Side-chain preferences of a minibinder against a SnoaL-like domain-containing protein

The surface that the binder covers on this SnoaL-like domain-containing protein is assembled from helices, strands and loops, and it mixes hydrophobic side chains with polar groups and accessible backbone. The binder, a 69-residue minibinder, lays its third helix across this surface, with additional contacts from its first and second helices.

Target sequence: MSIEEIVAGFHAAMLHKSADELADLYAEDALHEFPFGGLAPYEGREAVRENYRATWGATPFEVEEVRQVALHRTQDPEVVVVEQTVHGTAGGHRLTVPGLLVLRIRDGKIVHTRDYMDTSAIAQVRAAG

Starting binder sequence: SKATEIVKAAVEEDIDEEEDFLAAMREFEEAADEELEAAGGNHPVLRNVLIIQLQFLVLIHEIKFGPSQ

The two are predicted to dock like this:
């Protein structure tokens, strides 16, 4: 799969909340990590599948659209930066969730994802409560 | 699970007061701690589920009660 096909597949898996579609994009020994912290890394394709199956299954969020904001190629031909927004609803509330992924792609599979999910607001809300 | 039920209720109920929503979030955190303790404390998938559920509550809180901007 080309880089563009892998990124499109990633966004399709997000739209469908399909852990199987997502995991199939990953190499068997790939790493999916969260540099802002809060979540332990998913080590391997099967960890990606298991974690996304559990987390997507446990959140009451309906995904209506995943919009690619940008795809940035880098000096390393294996590495791309993807900006996207996820649009959907939860309990009648409309949400737009921005995201940034740094992907390393080798032999048509994702071998490394840095998922820069913003967790800064958790600290603010927990301090207030 | 109890934590999952709290997340669903907080999202689907029209909680108008920030203090009531924050109380629901504290109730979630208490239920989450109990579930992790009952699972023996070393359950990384369950822990990740609970953290993502909390992240989701934080997003809803920001939408409902965040700065008007």
């Amino acid at each position: 799969m080309s880089i563009e096909e892998i990124v499109a597949g990633f966004h399709a898996a997000m739209l469908h909340k399909s852990a199987d579609e997502l995991a199939d994009l990953y190499a068997e020994d790939a790493l999916h990590e969260f540099p802002f912290g809060g979540l332990a890394p998913y080590e391997g394709r099967e960890a990606v599948r298991e974690n996304y199956r559990a987390t997507w299954g446990a959140t009451p969020f309906e995904v209506e659209e995943v919009r690619q904001v940008a795809l940035h190629r880098t000096q390393d031909p294996e590495v791309v930066v993807v900006e996207q927004t996820v649009h959907g609803t939860a309990g009648g509330h409309r949400l737009t969730v921005p995201g940034l992924l740094v992907l390393r792609i080798r032999d048509g599979k994702i071998v490394h994802t840095r998922d820069y999910m913003d967790t800064s607001a958790i600290a603010q809300v927990r301090a207030a409560g | 699970s109890k934590a999952t039920e709290i997340v669903k209720a907080a999202v689907e109920e029209d909680i108008d007061e920030e203090e009531d929503f924050l109380a629901a979030m504290r109730e979630f955190e208490e239920a989450a701690d109990e579930e992790l303790e009952a699972a023996g404390g070393n359950h990384p998938v369950l822990r990740n589920v609970l953290i993502i559920q909390l992240q989701f509550l934080v997003l809803i809180h920001e939408i409902k009660f965040g700065p008007s901007q």

All structures are computed, and every statement about binding rests on a prediction for the interface, not on a measurement. Each trial is compared with the best design so far, called the reference, which is initially the starting design.

The first trial assesses V7Y/Q55T, whose predicted binding is far weaker than that of the reference. On the binder's third helix, Q55 hydrogen-bonds to the backbone of target D118; the shorter threonine touches target M117 and I122 but loses that bond. On the first helix, Y7 adds target T59, while binder V11 and F56 lose target P60. Either the missing bond or the disturbed packing could be responsible.

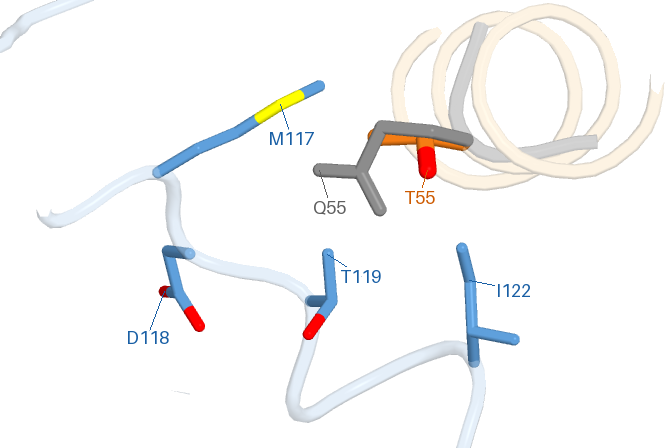
Binder Q55T, with the old side chain in gray, the new one in orange, and target M117, D118, T119 and I122 in blue. Here and below, any dashes link polar atoms that lie close in one sampled model; the description keeps to bonds found in a majority of the models.

The predicted affinity of V11Y/E29Q, set against the reference, comes out behind. Binder Y11 keeps the valine's contacts with target P60 and A90, but binder F56 loses both, perhaps displaced by the ring. On the second helix, neutral Q29 gives up the salt bridge to target R126. The two effects cannot be separated here.

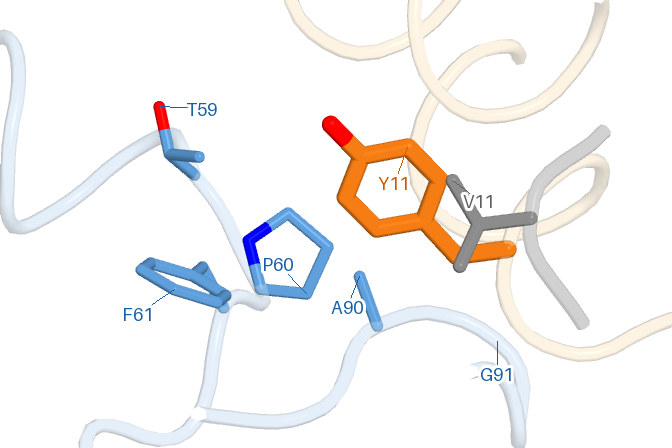
Binder V11Y beside target P60, F61 and A90.

V7A/N48D merits attention because it severely impairs predicted binding. In the reference, binder V7 rests on target P60, while N48, early in the third helix, lies against target L39 and hydrogen-bonds to target N51. The variant cannot be placed reliably on the target. Aspartate introduces a charge and removes the amide's hydrogen-bond donor, a plausible but unisolated cause.

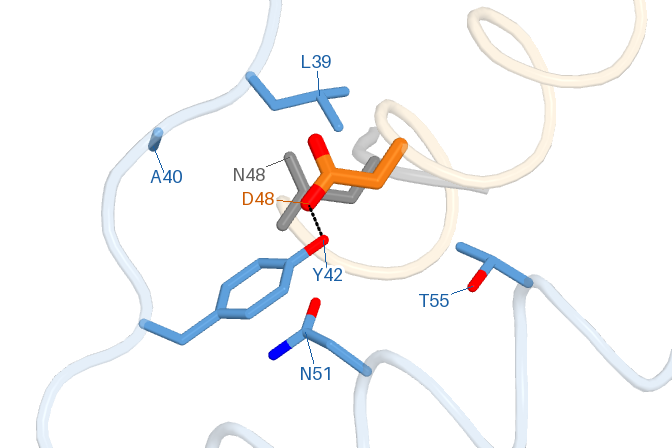
Binder N48D among target L39, A40, Y42 and N51.

Consider next K8E/L22V, which leaves predicted binding essentially unchanged. Position 8, on the binder's first helix, makes no lasting target contact with either charge. On the second helix, L22 only grazes target V125, and valine loses even that. Binder V7 also leaves target P60, apparently at little cost. Neither substitution is kept.

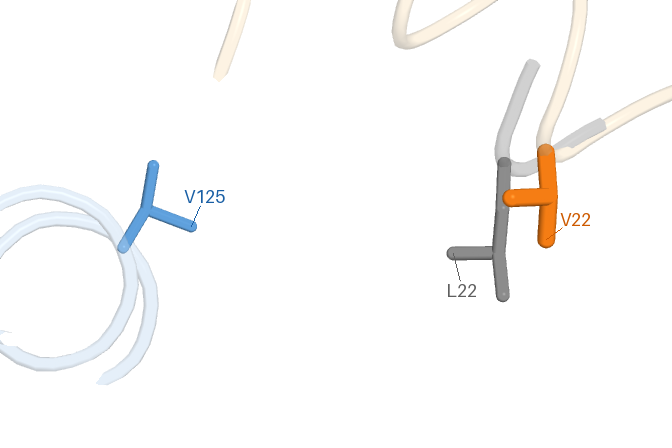
Binder L22V near target V125.

The variant assessed next is N48H, and its computed binding is far weaker than that of the reference. No dependable bound arrangement emerges, and this time binder position 48 alone is responsible. Histidine can form hydrogen bonds, but its ring probably cannot reproduce the fit of the small amide between target L39 and N51.

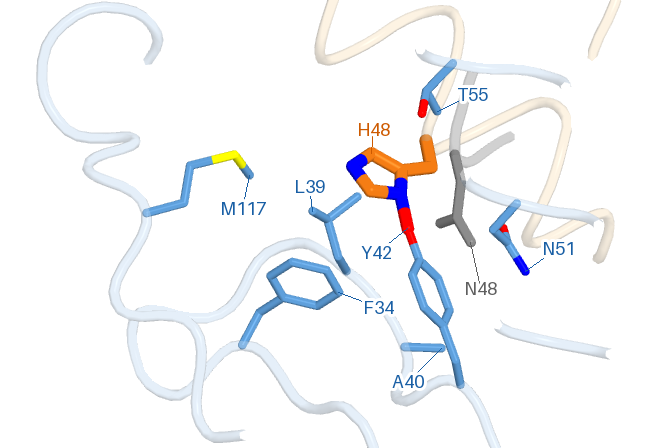
Binder N48H with target L39, A40, Y42 and N51.

Against the reference, the modelled affinity of E29M comes out even. Binder position 29 exchanges its salt bridge with target R126 for a nonpolar contact with target V125, and binder I51 loses target G38. The salt bridge therefore seems either minor or replaceable by methionine's packing. The reference keeps E29.

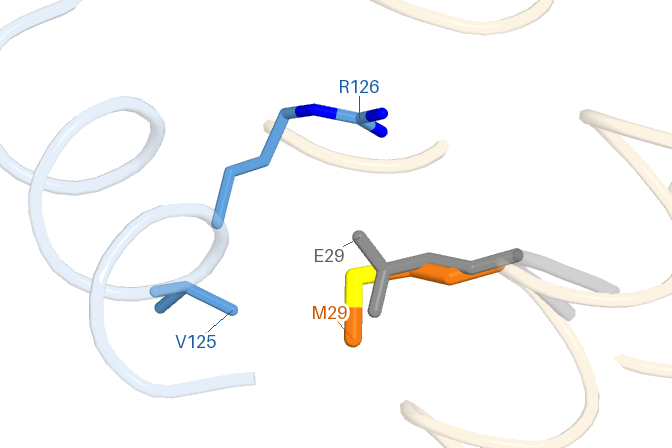
Binder E29M beside target V125 and R126.

N48F/Q53I is of interest because it sharply reduces predicted binding. Both binder amides make hydrogen bonds in the reference, N48 to target N51 and Q53 to the backbone of target A58, and neither hydrophobic replacement can do so. With no trustworthy model of the complex, the share belonging to Q53I remains unknown.

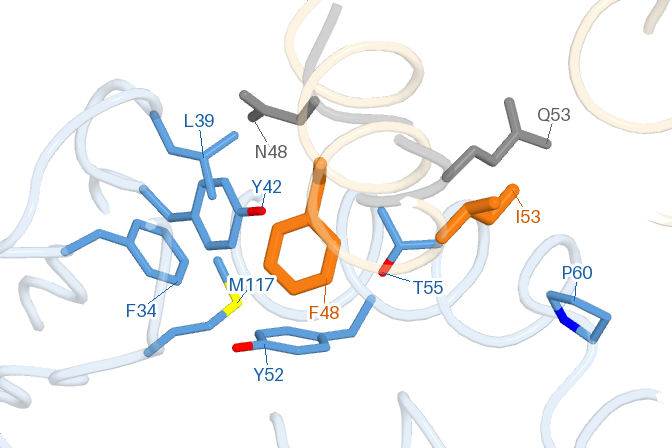
Binder N48F/Q53I with target L39, Y42, T55 and P60.

We turn to V58A, which greatly strengthens predicted binding. In the binder's third helix, V58 meets target A121, I122 and V125; alanine keeps A121 and I122 and releases V125. A smaller side chain may let the two helical surfaces settle together, and alanine also favors helix formation more than valine does. Elsewhere, binder I51 loses target G38 and binder F56 moves from target P60 and A90 to T59, but both shifts also accompany V11Y/E29Q and are unlikely to explain the gain. V58A becomes the reference.

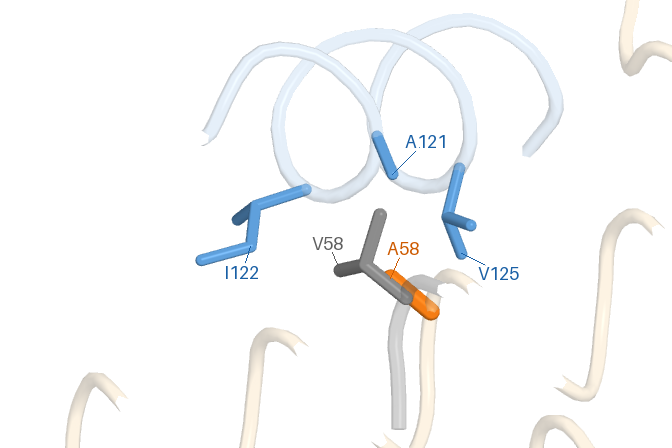
Binder V58A facing target A121, I122 and V125.

The next assessment concerns I63E, whose predicted binding is on par with that of the new reference. Late in the binder's third helix, glutamate touches target L95 just as isoleucine does. Its methylene groups may supply the contact while the charge stays in solvent. The substitution is not carried forward.

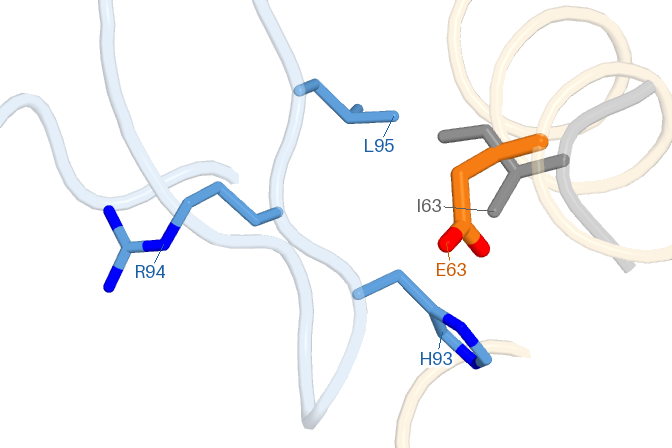
Binder I63E alongside target H93, R94 and L95.

The computed affinity of Q55W comes out level with the reference. Binder Q55 here touches target T119 and I122 and bonds to the backbone of target D118. Tryptophan, which also has an NH donor, preserves these interactions and adds target V97 and M117 without evident benefit. Together with the earlier threonine variant, this suggests that reaching the backbone matters more than added bulk. Q55 is retained.

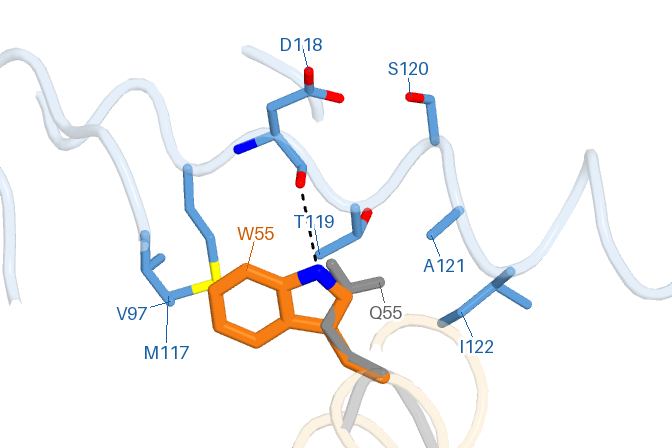
Binder Q55W among target V97, M117, D118, T119 and I122.

I52T/F56Y deserves a look because it does not appreciably move predicted binding. In the middle of the binder's third helix, T52 keeps target T55 but loses the isoleucine's contacts with target L39 and M117. Binder Y56, like phenylalanine, lies against target T59, F61 and L95. The contacts do not explain why the lost packing is tolerated, and the reference stands.

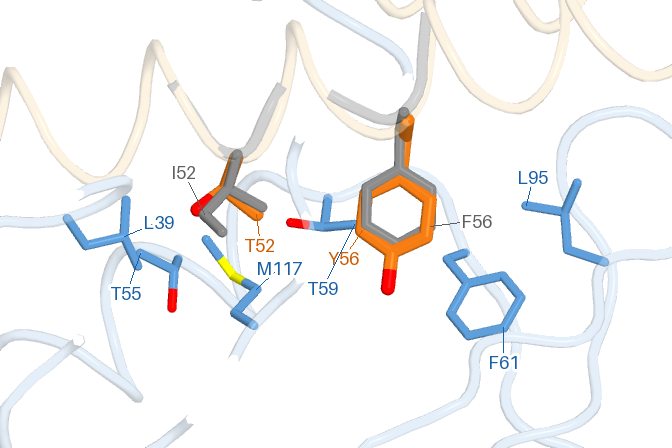
Binder I52T/F56Y with target L39, T55, T59, F61, L95 and M117.

Consider now E29Y/K64H, which weakens predicted binding. Binder Y29 trades the salt bridge with target R126 for contact with target V125, while binder H64 stays against target H93. Binder A58 and H61 lose target I122 and V125, respectively. Since methionine makes the same trade at no predicted cost, the rigid ring may be crowding this target helix, although K64H could also contribute.

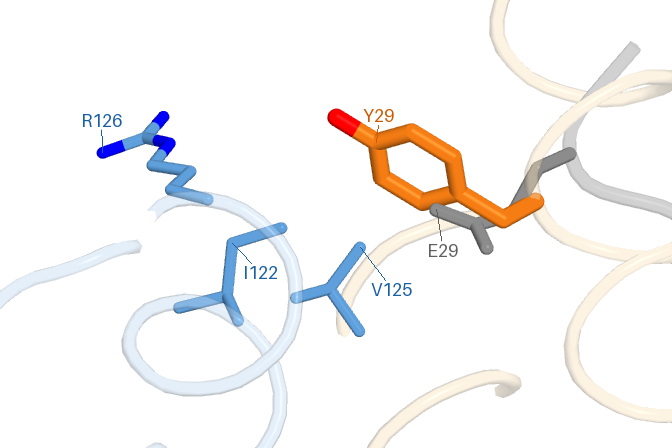
Binder E29Y near target I122, V125 and R126.

For V11W/A58T, the variant assessed here, expected binding is far weaker than that of the reference. Binder W11 extends beyond target P60 and A90 to G91, and binder T58 regains the contact with target V125 that valine makes. Threonine is branched like valine and may undo the advantage of alanine, though the bulky tryptophan may share the blame.

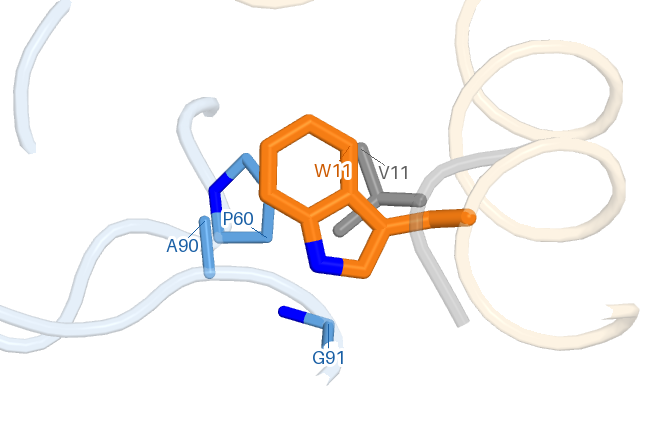
Binder V11W beside target P60, A90 and G91.

In predicted affinity, L59A/S68N falls behind the reference. Binder L59, on the third helix, rests against target A121, whereas alanine only brushes target L95. Binder A58 and H61 also lose target I122 and V125. Loop position 68 of the binder has no persistent contact in either form, so the removal of leucine's hydrophobic bulk is the likelier cause.

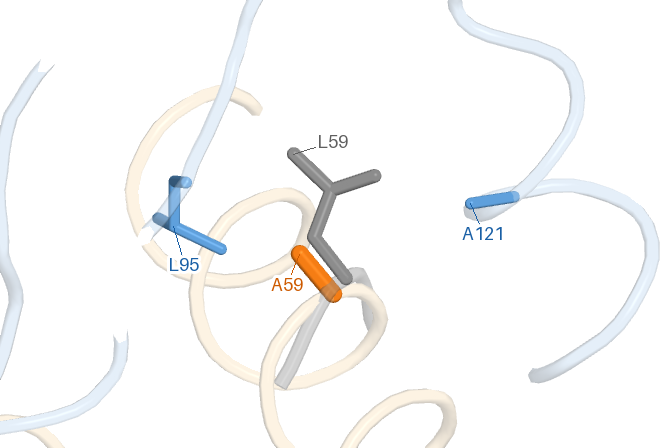
Binder L59A with target L95 and A121.

E12Q/E62M is of note because it leaves modelled binding about where it is. Position 12 on the binder's first helix makes no stable target contact before or after. On the third helix, M62 turns a glancing approach to target A121 into real packing, which evidently adds little. Neither substitution is adopted.

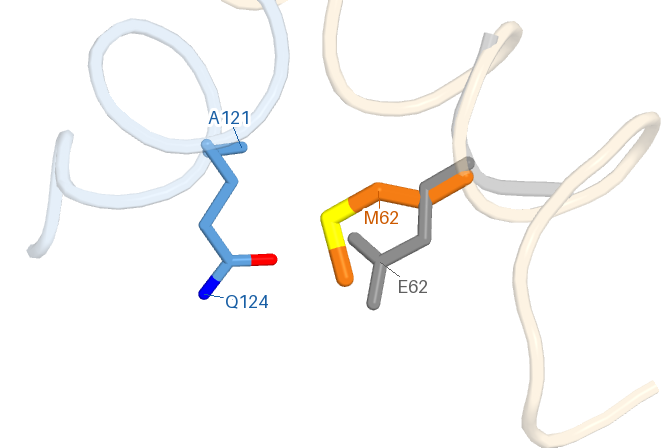
Binder E62M near target A121 and Q124.

We come to N48L, which greatly weakens predicted binding. In the current reference, binder N48 contacts target L39 and A40 and hydrogen-bonds to both target N51 and the A40 backbone. The variant has no reliably predicted position on the target. Because leucine is close to asparagine in size but has a nonpolar side chain, the result points to a need for the hydrogen bonds themselves.

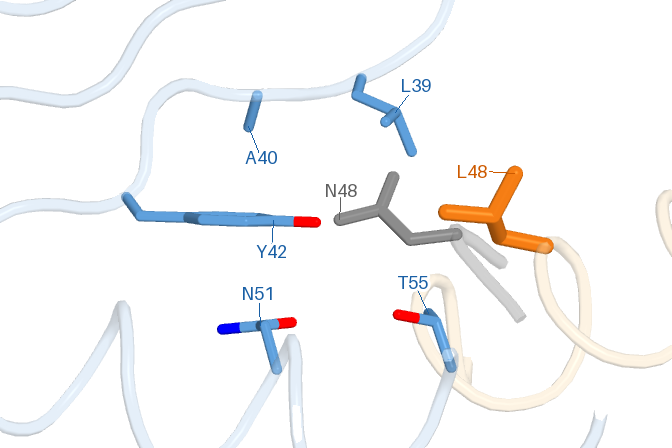
Binder N48L among target L39, A40, Y42 and N51.

Under assessment next is A58T/I63L, whose computed binding is weaker than that of the reference. Binder T58 gains target V125 but loses I122, and binder H61 leaves V125. Binder L63 keeps target L95 and adds H93. Position 63 tolerates even glutamate, so the branched residue at 58 is the more probable cause, although threonine is not tested alone.

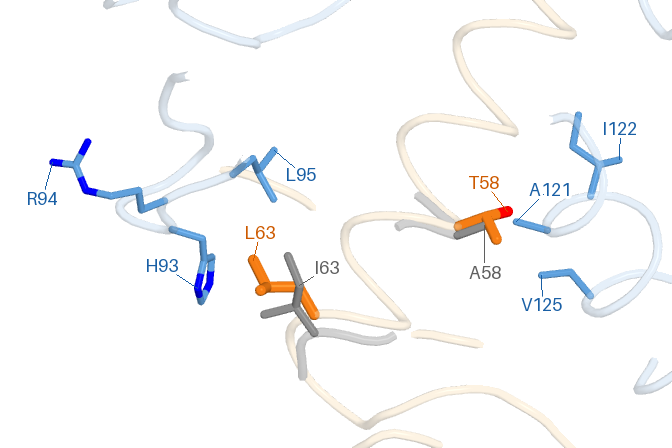
Binder A58T/I63L with target H93, L95, A121, I122 and V125.

The predicted affinity of F56L/I60L, set against the reference, comes out ahead. Binder L56 keeps target T59 and F61, gives up L95 and gains P60 and A90, while binder K8 also reaches P60. Binder L60 touches target H93 as isoleucine does. Leucine may fit this recess better than an aromatic ring, and it may favor the helix at position 60, but neither substitution can be credited alone. Both are carried forward.

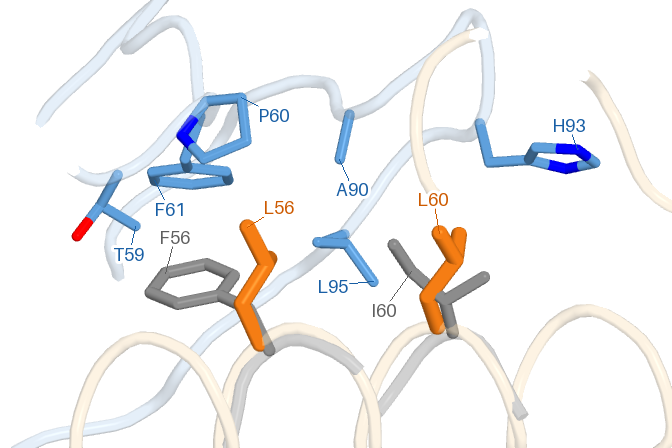
Binder F56L/I60L with target T59, P60, F61, A90, H93 and L95.

The best design overall is V58A/F56L/I60L. Its interface is modelled with confidence, and its predicted binding is far stronger than that of the starting design.

Final binder sequence: SKATEIVKAAVEEDIDEEEDFLAAMREFEEAADEELEAAGGNHPVLRNVLIIQLQLLALLHEIKFGPSQ

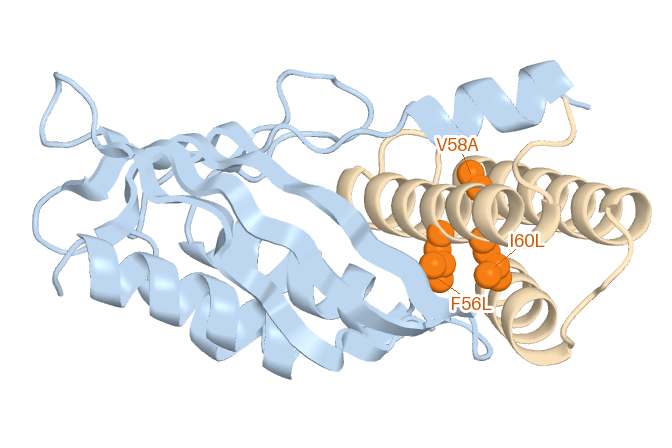
The final complex, with the target in pale blue, the binder in pale orange and the side chains that differ from the start as orange spheres.

The predictions favor a binder whose third helix carries the interface through well-placed hydrogen bonds and moderately sized hydrophobic side chains. The clearest preferences are asparagine at binder position 48, bonding to target N51 and the A40 backbone, and alanine at 58, facing target A121 and I122. Position 55 appears to need a donor that reaches the backbone of target D118, as glutamine and tryptophan do. Paired substitutions give more tentative support to leucine at binder positions 56, 59 and 60. The best design also keeps the bond from its Q53 to the backbone of target A58, whose separate value is untested.

The predictions disfavor replacing binder N48, placing branched valine or threonine at 58, and probably shortening 55 or 59. Variants with large aromatics at binder positions 7, 11 or 29 also fare worse, though always alongside another substitution. Positions 8, 12, 22, 62 and 63 accept the changes tried, as does 29 with methionine. On this surface, additional contacts do not by themselves improve predicted binding, and the largest predicted gain comes from making a side chain smaller.